A methionine closes the chain of this target, a DUF6303 family protein from Streptomyces, and lies just past a short helix bearing leucines and a lysine. These residues and a nearby strand form the site facing a 94-residue minibinder. Every structure here is computed, and every change in binding is a prediction that no measurement has confirmed.

Target sequence: MEIKHDGTPYYAALVCSGTFGEPAAWTLHIVDEDGVMSEALFQWPCCSVPVPLLDRYDALAVIGFAPVTGGVEAWSWNECSREGAGSYFIATARVRPLRADELSAATGPTLKRLGM

Starting binder: SLITFLAGKLGGEIISPLIRPVDGKLYMTAKVKDEKGNITPYVIIVEEKYDKEFKRDVFIATIYREGEKEPEKIIYFDENLKELKVIDYKSKNQ

At the outset, the binder's first strand runs alongside target residues 40 to 43, while binder Leu26, Val46 and Phe59 gather around the terminal methionine, Met116. Each step makes replacements in the running best, initially this starting binder. They come in groups, so an outcome belongs to the whole group.

## Neighbours on the first strand

Suppose we are considering ordering Leu18Phe + Ile19Tyr: would it bind better or worse than the running best? Far worse, by prediction. Binder Leu18 rests on target Ala40, Leu41 and Phe42, while Ile19 touches Phe42 and makes backbone hydrogen bonds to Leu41 and Gln43. Two aromatic rings may crowd this pairing, but the variant has no reliable placement to inspect.

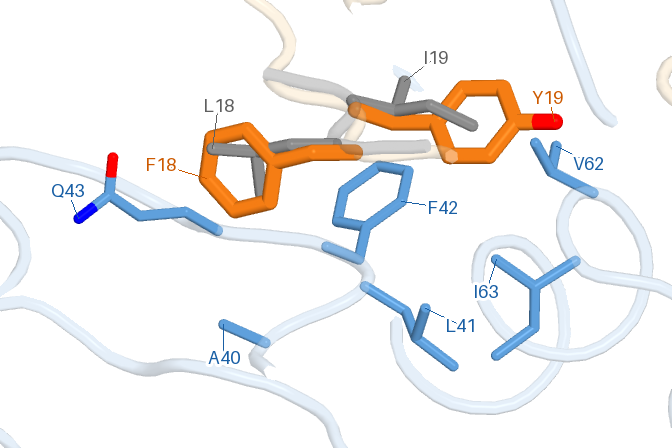
Leu18Phe + Ile19Tyr near target Ala40 to Gln43, with old side chains gray, new ones orange and target residues blue. In every panel, a dashed line is a polar contact in that particular model; the description keeps to bonds found in a majority of the models.

## Moving a ring and a charge

Does Glu48Phe + Phe59Lys impair binding? Yes, predicted binding falls. Binder Phe48 still touches target Lys112 but cannot form the glutamate's salt bridge. Phe59 covers target Gly108, Leu111 and Met116, whereas Lys59 reaches only Leu111, probably a poor substitute on this nonpolar surface. Binder Ser1 also loses its backbone hydrogen bond to target Leu103.

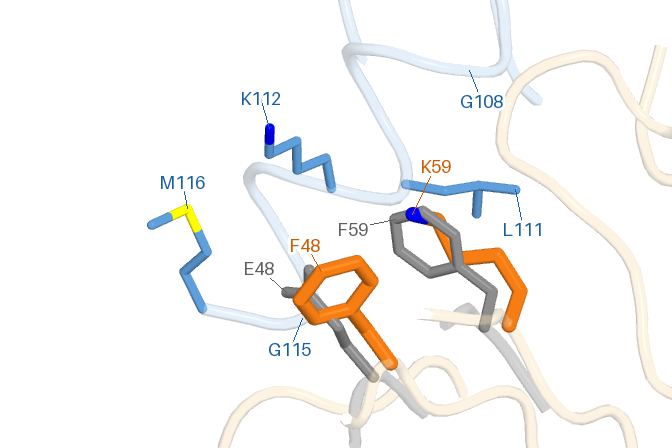
Glu48Phe + Phe59Lys beside target Leu111, Lys112 and Met116.

## Around the terminal methionine

Which binds more tightly, Ser1Asp + Leu26Tyr + Val46Ile or the running best? The running best, by a wide computed margin. Binder Leu26 and Val46 both lean on target Met116, and enlarging both may overfill that space. The variant cannot be placed with confidence, so the fate of Ser1's hydrogen bond is unknown.

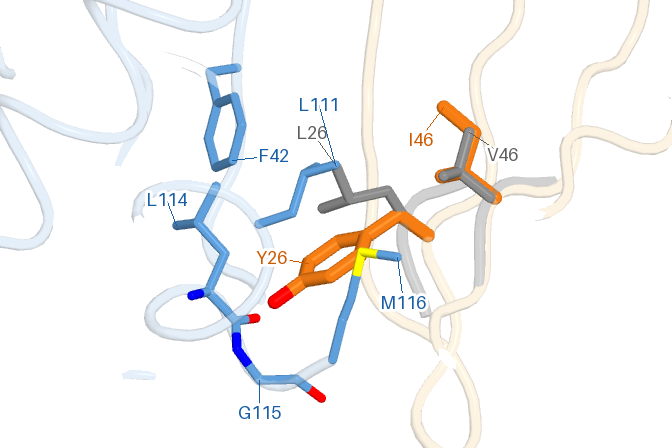
Leu26Tyr + Val46Ile overlaid on the earlier pose, near target Phe42, Leu111 and Met116.

## Two long polar side chains

Would Arg20Val + Glu79Thr be a better or worse binder to order? Worse, the prediction says. Binder Arg20 lies against target Gln43, and Glu79 makes a backbone hydrogen bond to target Gly108. Neither short, branched successor keeps a stable contact. Valine plausibly lacks the reach, while threonine may alter the loop's shape.

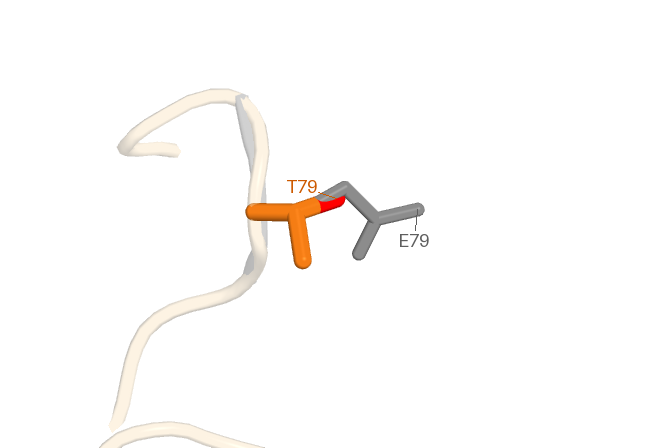
Glu79Thr, with the old binder overlaid on the new pose and no target residue near enough to draw.

## Small changes in a strand and a loop

Is binding harmed by Val46Thr + Glu79Asp + Leu81Ile? No, it is predicted to improve, and this becomes the running best. Binder Asp79 keeps the backbone bond to target Gly108. Ile81 retains target Thr107 but gives up Ser104, and Thr46 only grazes Met116. These lighter contacts do not explain the gain.

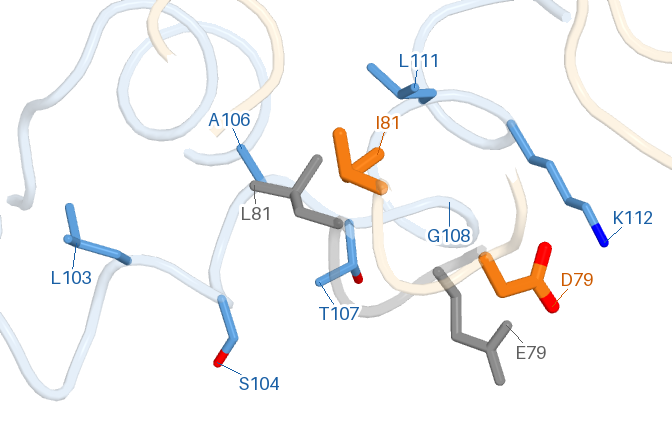
Glu79Asp + Leu81Ile near target Ser104, Thr107 and Gly108.

## Facing the target's lysine

Between Glu48Lys + Phe59Trp and the running best, which holds the target more tightly? The running best is expected to. Binder Lys48 trades the salt bridge to target Lys112 for a faint touch between like charges. Trp59 keeps target Leu111 and Lys112 and reaches Gly115, but leaves Gly108 and Met116, suggesting that the larger ring sits differently. Binder Ile81 gains Leu111, while Asp79 loses its backbone bond.

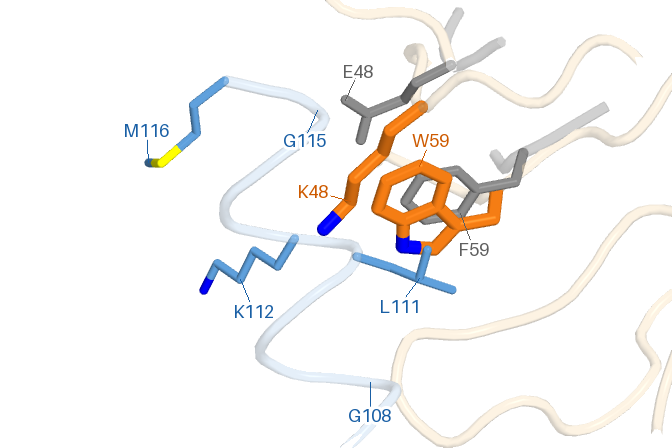
Glu48Lys + Phe59Trp beside target Leu111, Lys112 and Gly115.

## An isomer and a glycine

If we order Leu18Ile + Gly24Ser, should we expect stronger or weaker binding? Much weaker, as modelled. Binder Ile18 loses target Phe42 and merely brushes Ala40 and Leu41, perhaps because isoleucine carries its bulk nearer the backbone. Ser24, like the glycine, skims target Gly115 and Met116. Binder Thr46 settles against Met116, without rescuing the pair.

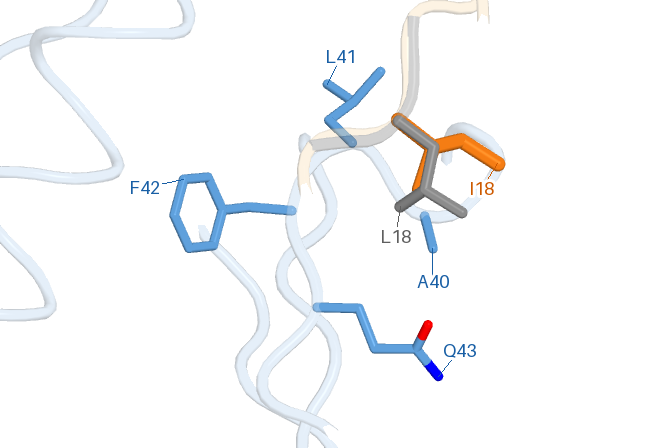
Leu18Ile alongside target Ala40, Leu41 and Phe42.

## Around a helical leucine

Does Leu26Gly + Phe77Tyr + Asp79Asn weaken binding? Yes, severely in the prediction. In the running best, binder Leu26 and Phe77 both touch target Leu111, and Asp79 bonds to Gly108. No dependable pose emerges for the variant. Glycine would leave a hollow and tyrosine would add a hydroxyl near a greasy contact, so either could contribute.

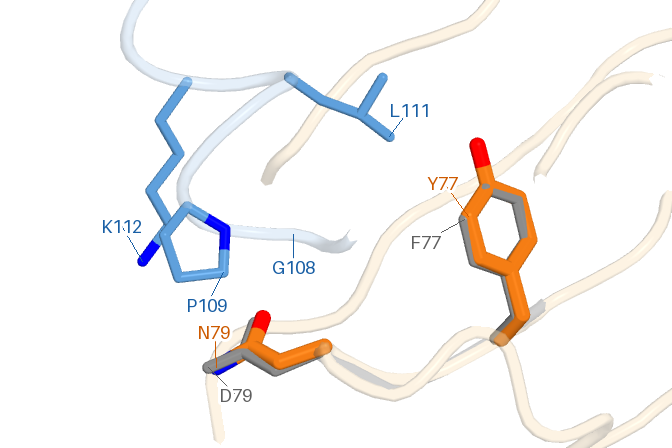
Phe77Tyr + Asp79Asn overlaid on the earlier pose, near target Gly108 and Leu111.

## From hydrocarbon to polar

Compare Ile3Glu + Leu26Gln with the running best: which binds more tightly? The calculation strongly favors the running best. Binder Ile3 meets target Ile63, and Leu26 meets Leu111 and Met116. The variant finds no trustworthy pose, possibly because both new side chains would have to shed water against surfaces offering no hydrogen bonds in return.

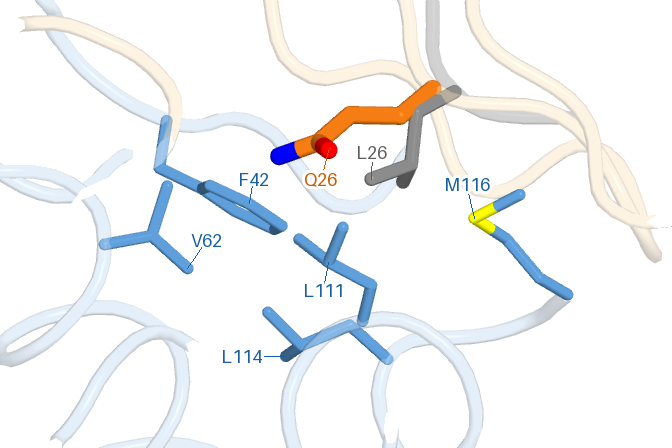
Leu26Gln overlaid on the earlier pose, near target Leu111, Leu114 and Met116.

## The first residue and position 48

Should we expect better or worse binding from an order of Ser1Met + Glu48Ser? Better, by prediction, so both replacements are carried forward. Where binder Ser1 offers a backbone bond to target Leu103, Met1 lays a nonpolar side chain against it. Ser48 hardly reaches target Lys112, but binder Asp57 takes over the salt bridge, which may be why the glutamate can be spared.

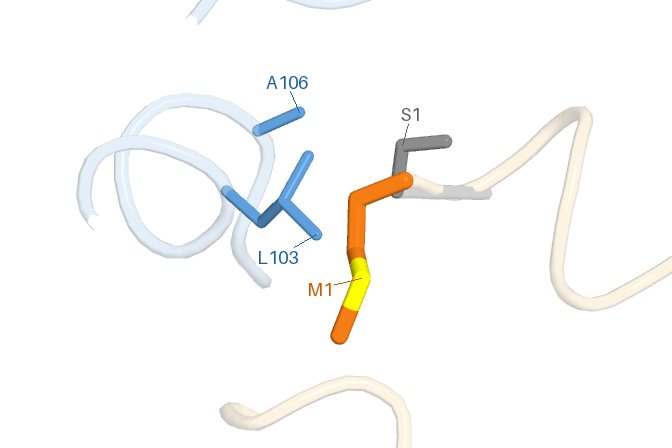
Ser1Met beside target Leu103 and Ala106.

## A histidine and two tryptophans

Does binding suffer with Arg20His + Leu26Trp + Asp57Trp? Yes, the predicted loss is large. Binder His20 keeps target Gln43, but Trp26 leaves Leu111 and Met116 for Phe42, Val62, Thr110 and Leu114. Trp57 exchanges the salt bridge for packing on target Leu111, Lys112 and Gly115. The whole binder shifts, and its Phe59 loses Gly108 and Met116, so the added bulk appears to displace the existing fit.

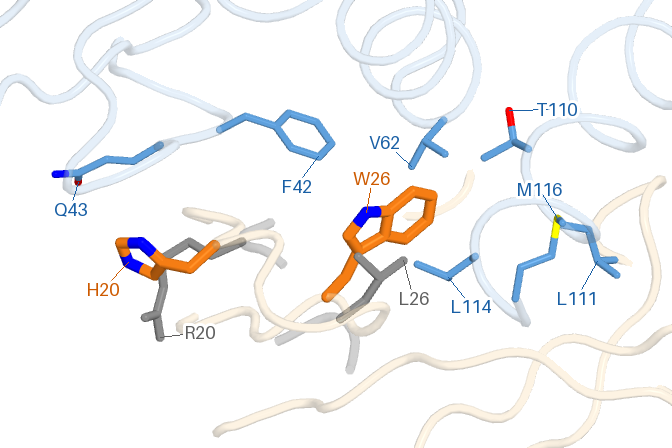
Arg20His + Leu26Trp near target Phe42, Gln43 and Leu114.

## Trimming two side chains

Which is the tighter binder, Thr46Ser + Phe59Leu or the running best? The running best, and by far in the model. Binder Ser46 lets go of target Met116. Leu59 keeps only Leu111 from the ring's span of target Gly108, Leu111, Lys112 and Met116, and binder Phe77 loses Leu111. Being hydrophobic is apparently not enough at position 59.

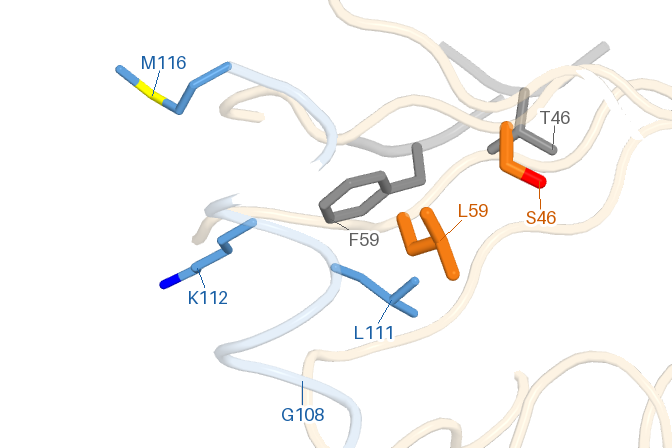
Thr46Ser + Phe59Leu near target Leu111 and Met116.

## A methionine and a proline

Would ordering Met1Arg + Pro21Tyr bring better or worse binding? Far worse binding is predicted. Binder Met1 sits on target Leu103 and Pro21 on target Phe42. Arginine brings charge to one nonpolar contact, and tyrosine swaps a compact, rigid residue for a bulky one at the other. With the variant's pose uncertain, these remain only suspects.

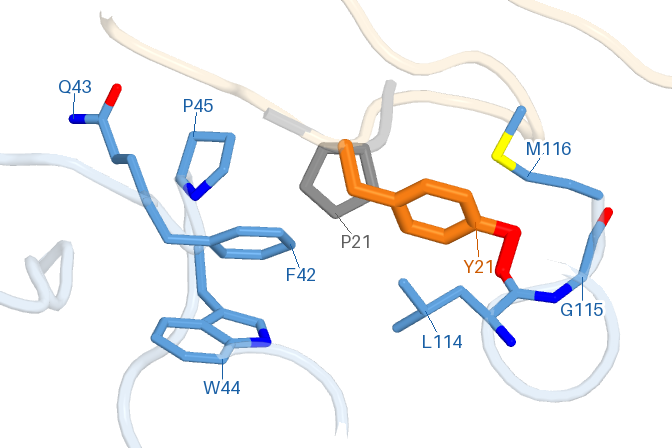
Pro21Tyr near target Phe42, Gln43 and Pro45.

## Positions 18 and 46

Does Leu18Phe + Thr46Met impair binding? No, predicted binding improves, giving a new running best. Binder Phe18 keeps target Ala40, Leu41 and Phe42 and adds Gln43, while Met46 only skims Met116. The ring's wider coverage is a plausible cause. Its fit here also casts suspicion on Ile19Tyr in the first step, although the surrounding sequence has since changed.

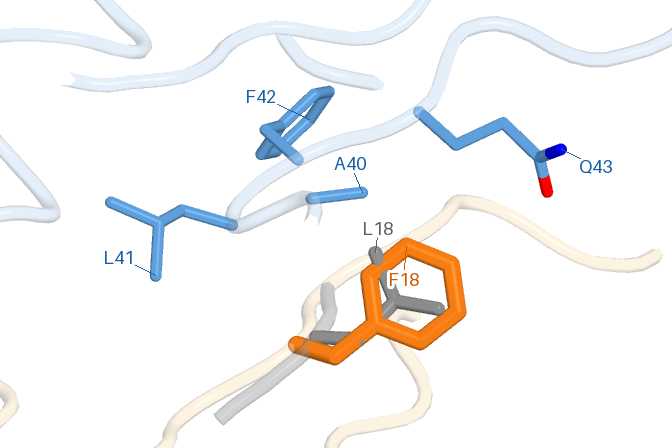
Leu18Phe alongside target Ala40 to Gln43.

## Two aliphatic replacements

Set Glu47Ile + Phe77Leu against the running best: which binds more tightly? The running best has a large predicted lead. Binder position 47 grazes target Met116 with either side chain. Leu77, however, loses the ring's contact with target Leu111, presumably for lack of reach. Binder Leu2 also parts from Leu111, and Asp79 from Pro109.

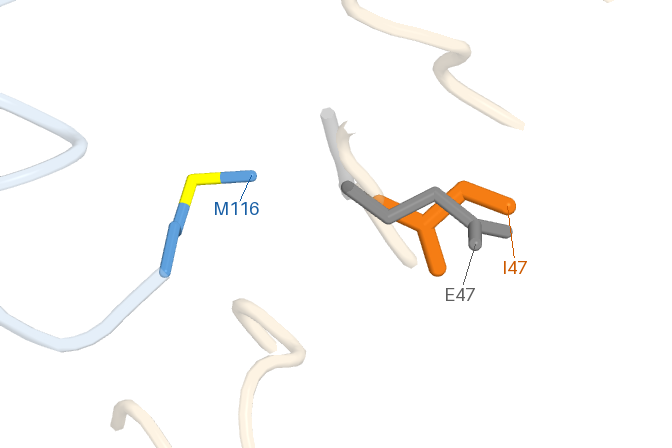
Glu47Ile beside target Met116.

## An amide and an acid

Is Ser48Asn + Phe59Asp better or worse as a candidate to order? Much worse, according to the prediction. Binder Asn48 touches target Lys112, but Asp59 keeps only Leu111 and forms no salt bridge with the lysine. Binder Asn80 gains target Ser104, while Phe18 loses Phe42, Pro21 loses Pro45 and Leu2 loses Leu111. Replacing the ring with a small charge may loosen the whole interface.

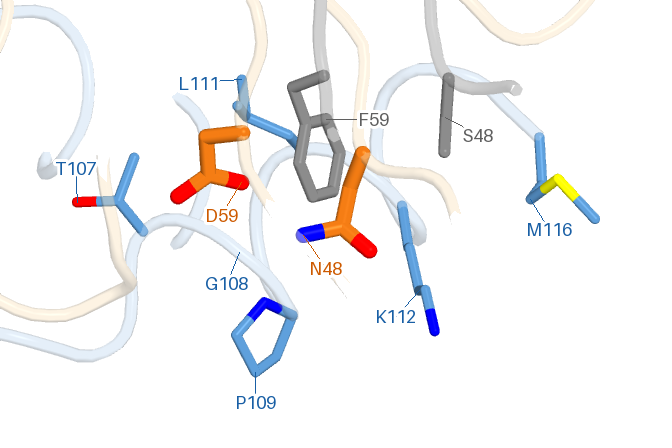
Ser48Asn + Phe59Asp near target Gly108, Leu111, Lys112 and Met116.

## Two hydroxyls and a methionine

Is binding impaired by Lys25Met + Phe77Tyr + Ile81Thr? Yes, heavily, as computed. Binder Lys25 scarcely meets target Gly115, whereas Phe77 rests on Leu111 and Ile81 on Thr107. The variant has no convincing pose. Making those two packing residues more polar may be costly, and this echoes the earlier result with Phe77Tyr.

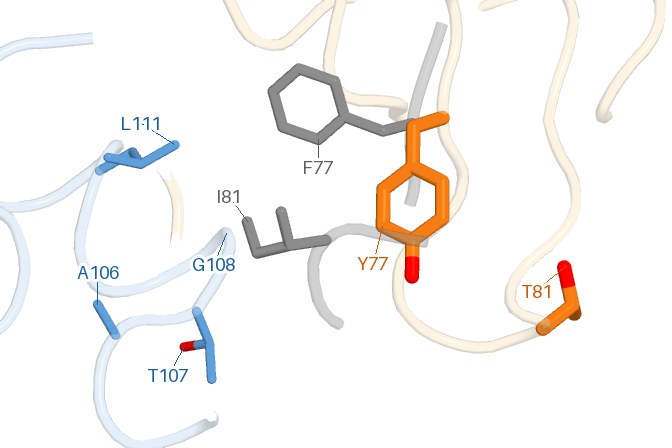
Phe77Tyr + Ile81Thr overlaid on the earlier pose, near target Thr107 and Leu111.

## Positions 17 and 77

Which grips more tightly, Pro17Glu + Phe77Leu or the running best? The running best is predicted to, by a long way. Binder Pro17 touches target Leu41, where a flexible, charged glutamate seems ill suited, and Phe77Leu again removes the ring from target Leu111. The variant cannot be positioned reliably, so its contacts are unknown.

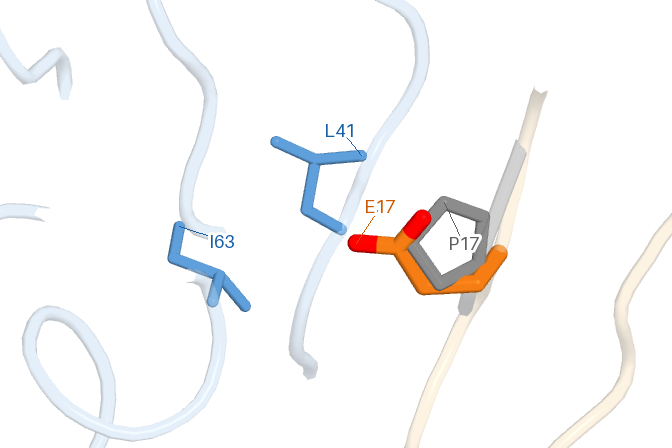
Pro17Glu overlaid on the earlier pose, near target Leu41 and Ile63.

## What the target wants

The best design overall carries Ser1Met + Leu18Phe + Val46Met + Glu48Ser + Glu79Asp + Leu81Ile. It is predicted to bind far better than the starting binder, with a confidently modelled interface.

Final binder: MLITFLAGKLGGEIISPFIRPVDGKLYMTAKVKDEKGNITPYVIIMESKYDKEFKRDVFIATIYREGEKEPEKIIYFDDNIKELKVIDYKSKNQ

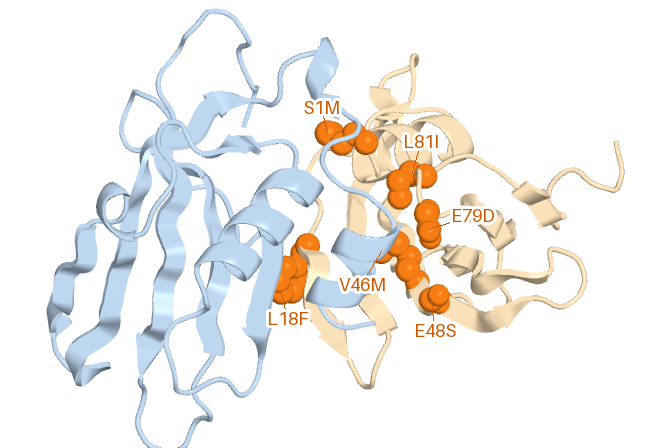
The final complex, target in pale blue and binder in pale orange, with side chains that differ from the start as orange spheres.

The predictions favor a binder that holds two patches. Along target Ala40 to Gln43, they favor Ile19 with its backbone hydrogen bonds, a broad Phe18, a long side chain at 20, and prolines at 17 and 21. Around target Leu111 and Met116, they favor a closely fitted hydrophobic cluster of binder Leu26, Phe59 and Phe77. Every variant that alters one of those three is predicted to bind worse, though none alters it alone.

At the edges, the favored design puts Met1 on target Leu103, Asp79's backbone on Gly108 and Ile81 on Thr107. It gives target Lys112 an acidic partner, which binder position 57 can supply in place of 48. Position 46 looks more forgiving, since both threonine and methionine appear in improved designs.

The predictions argue against charge or polarity on the nonpolar contacts, against shrinking the phenylalanines, and against crowding positions 26 and 59 with larger rings.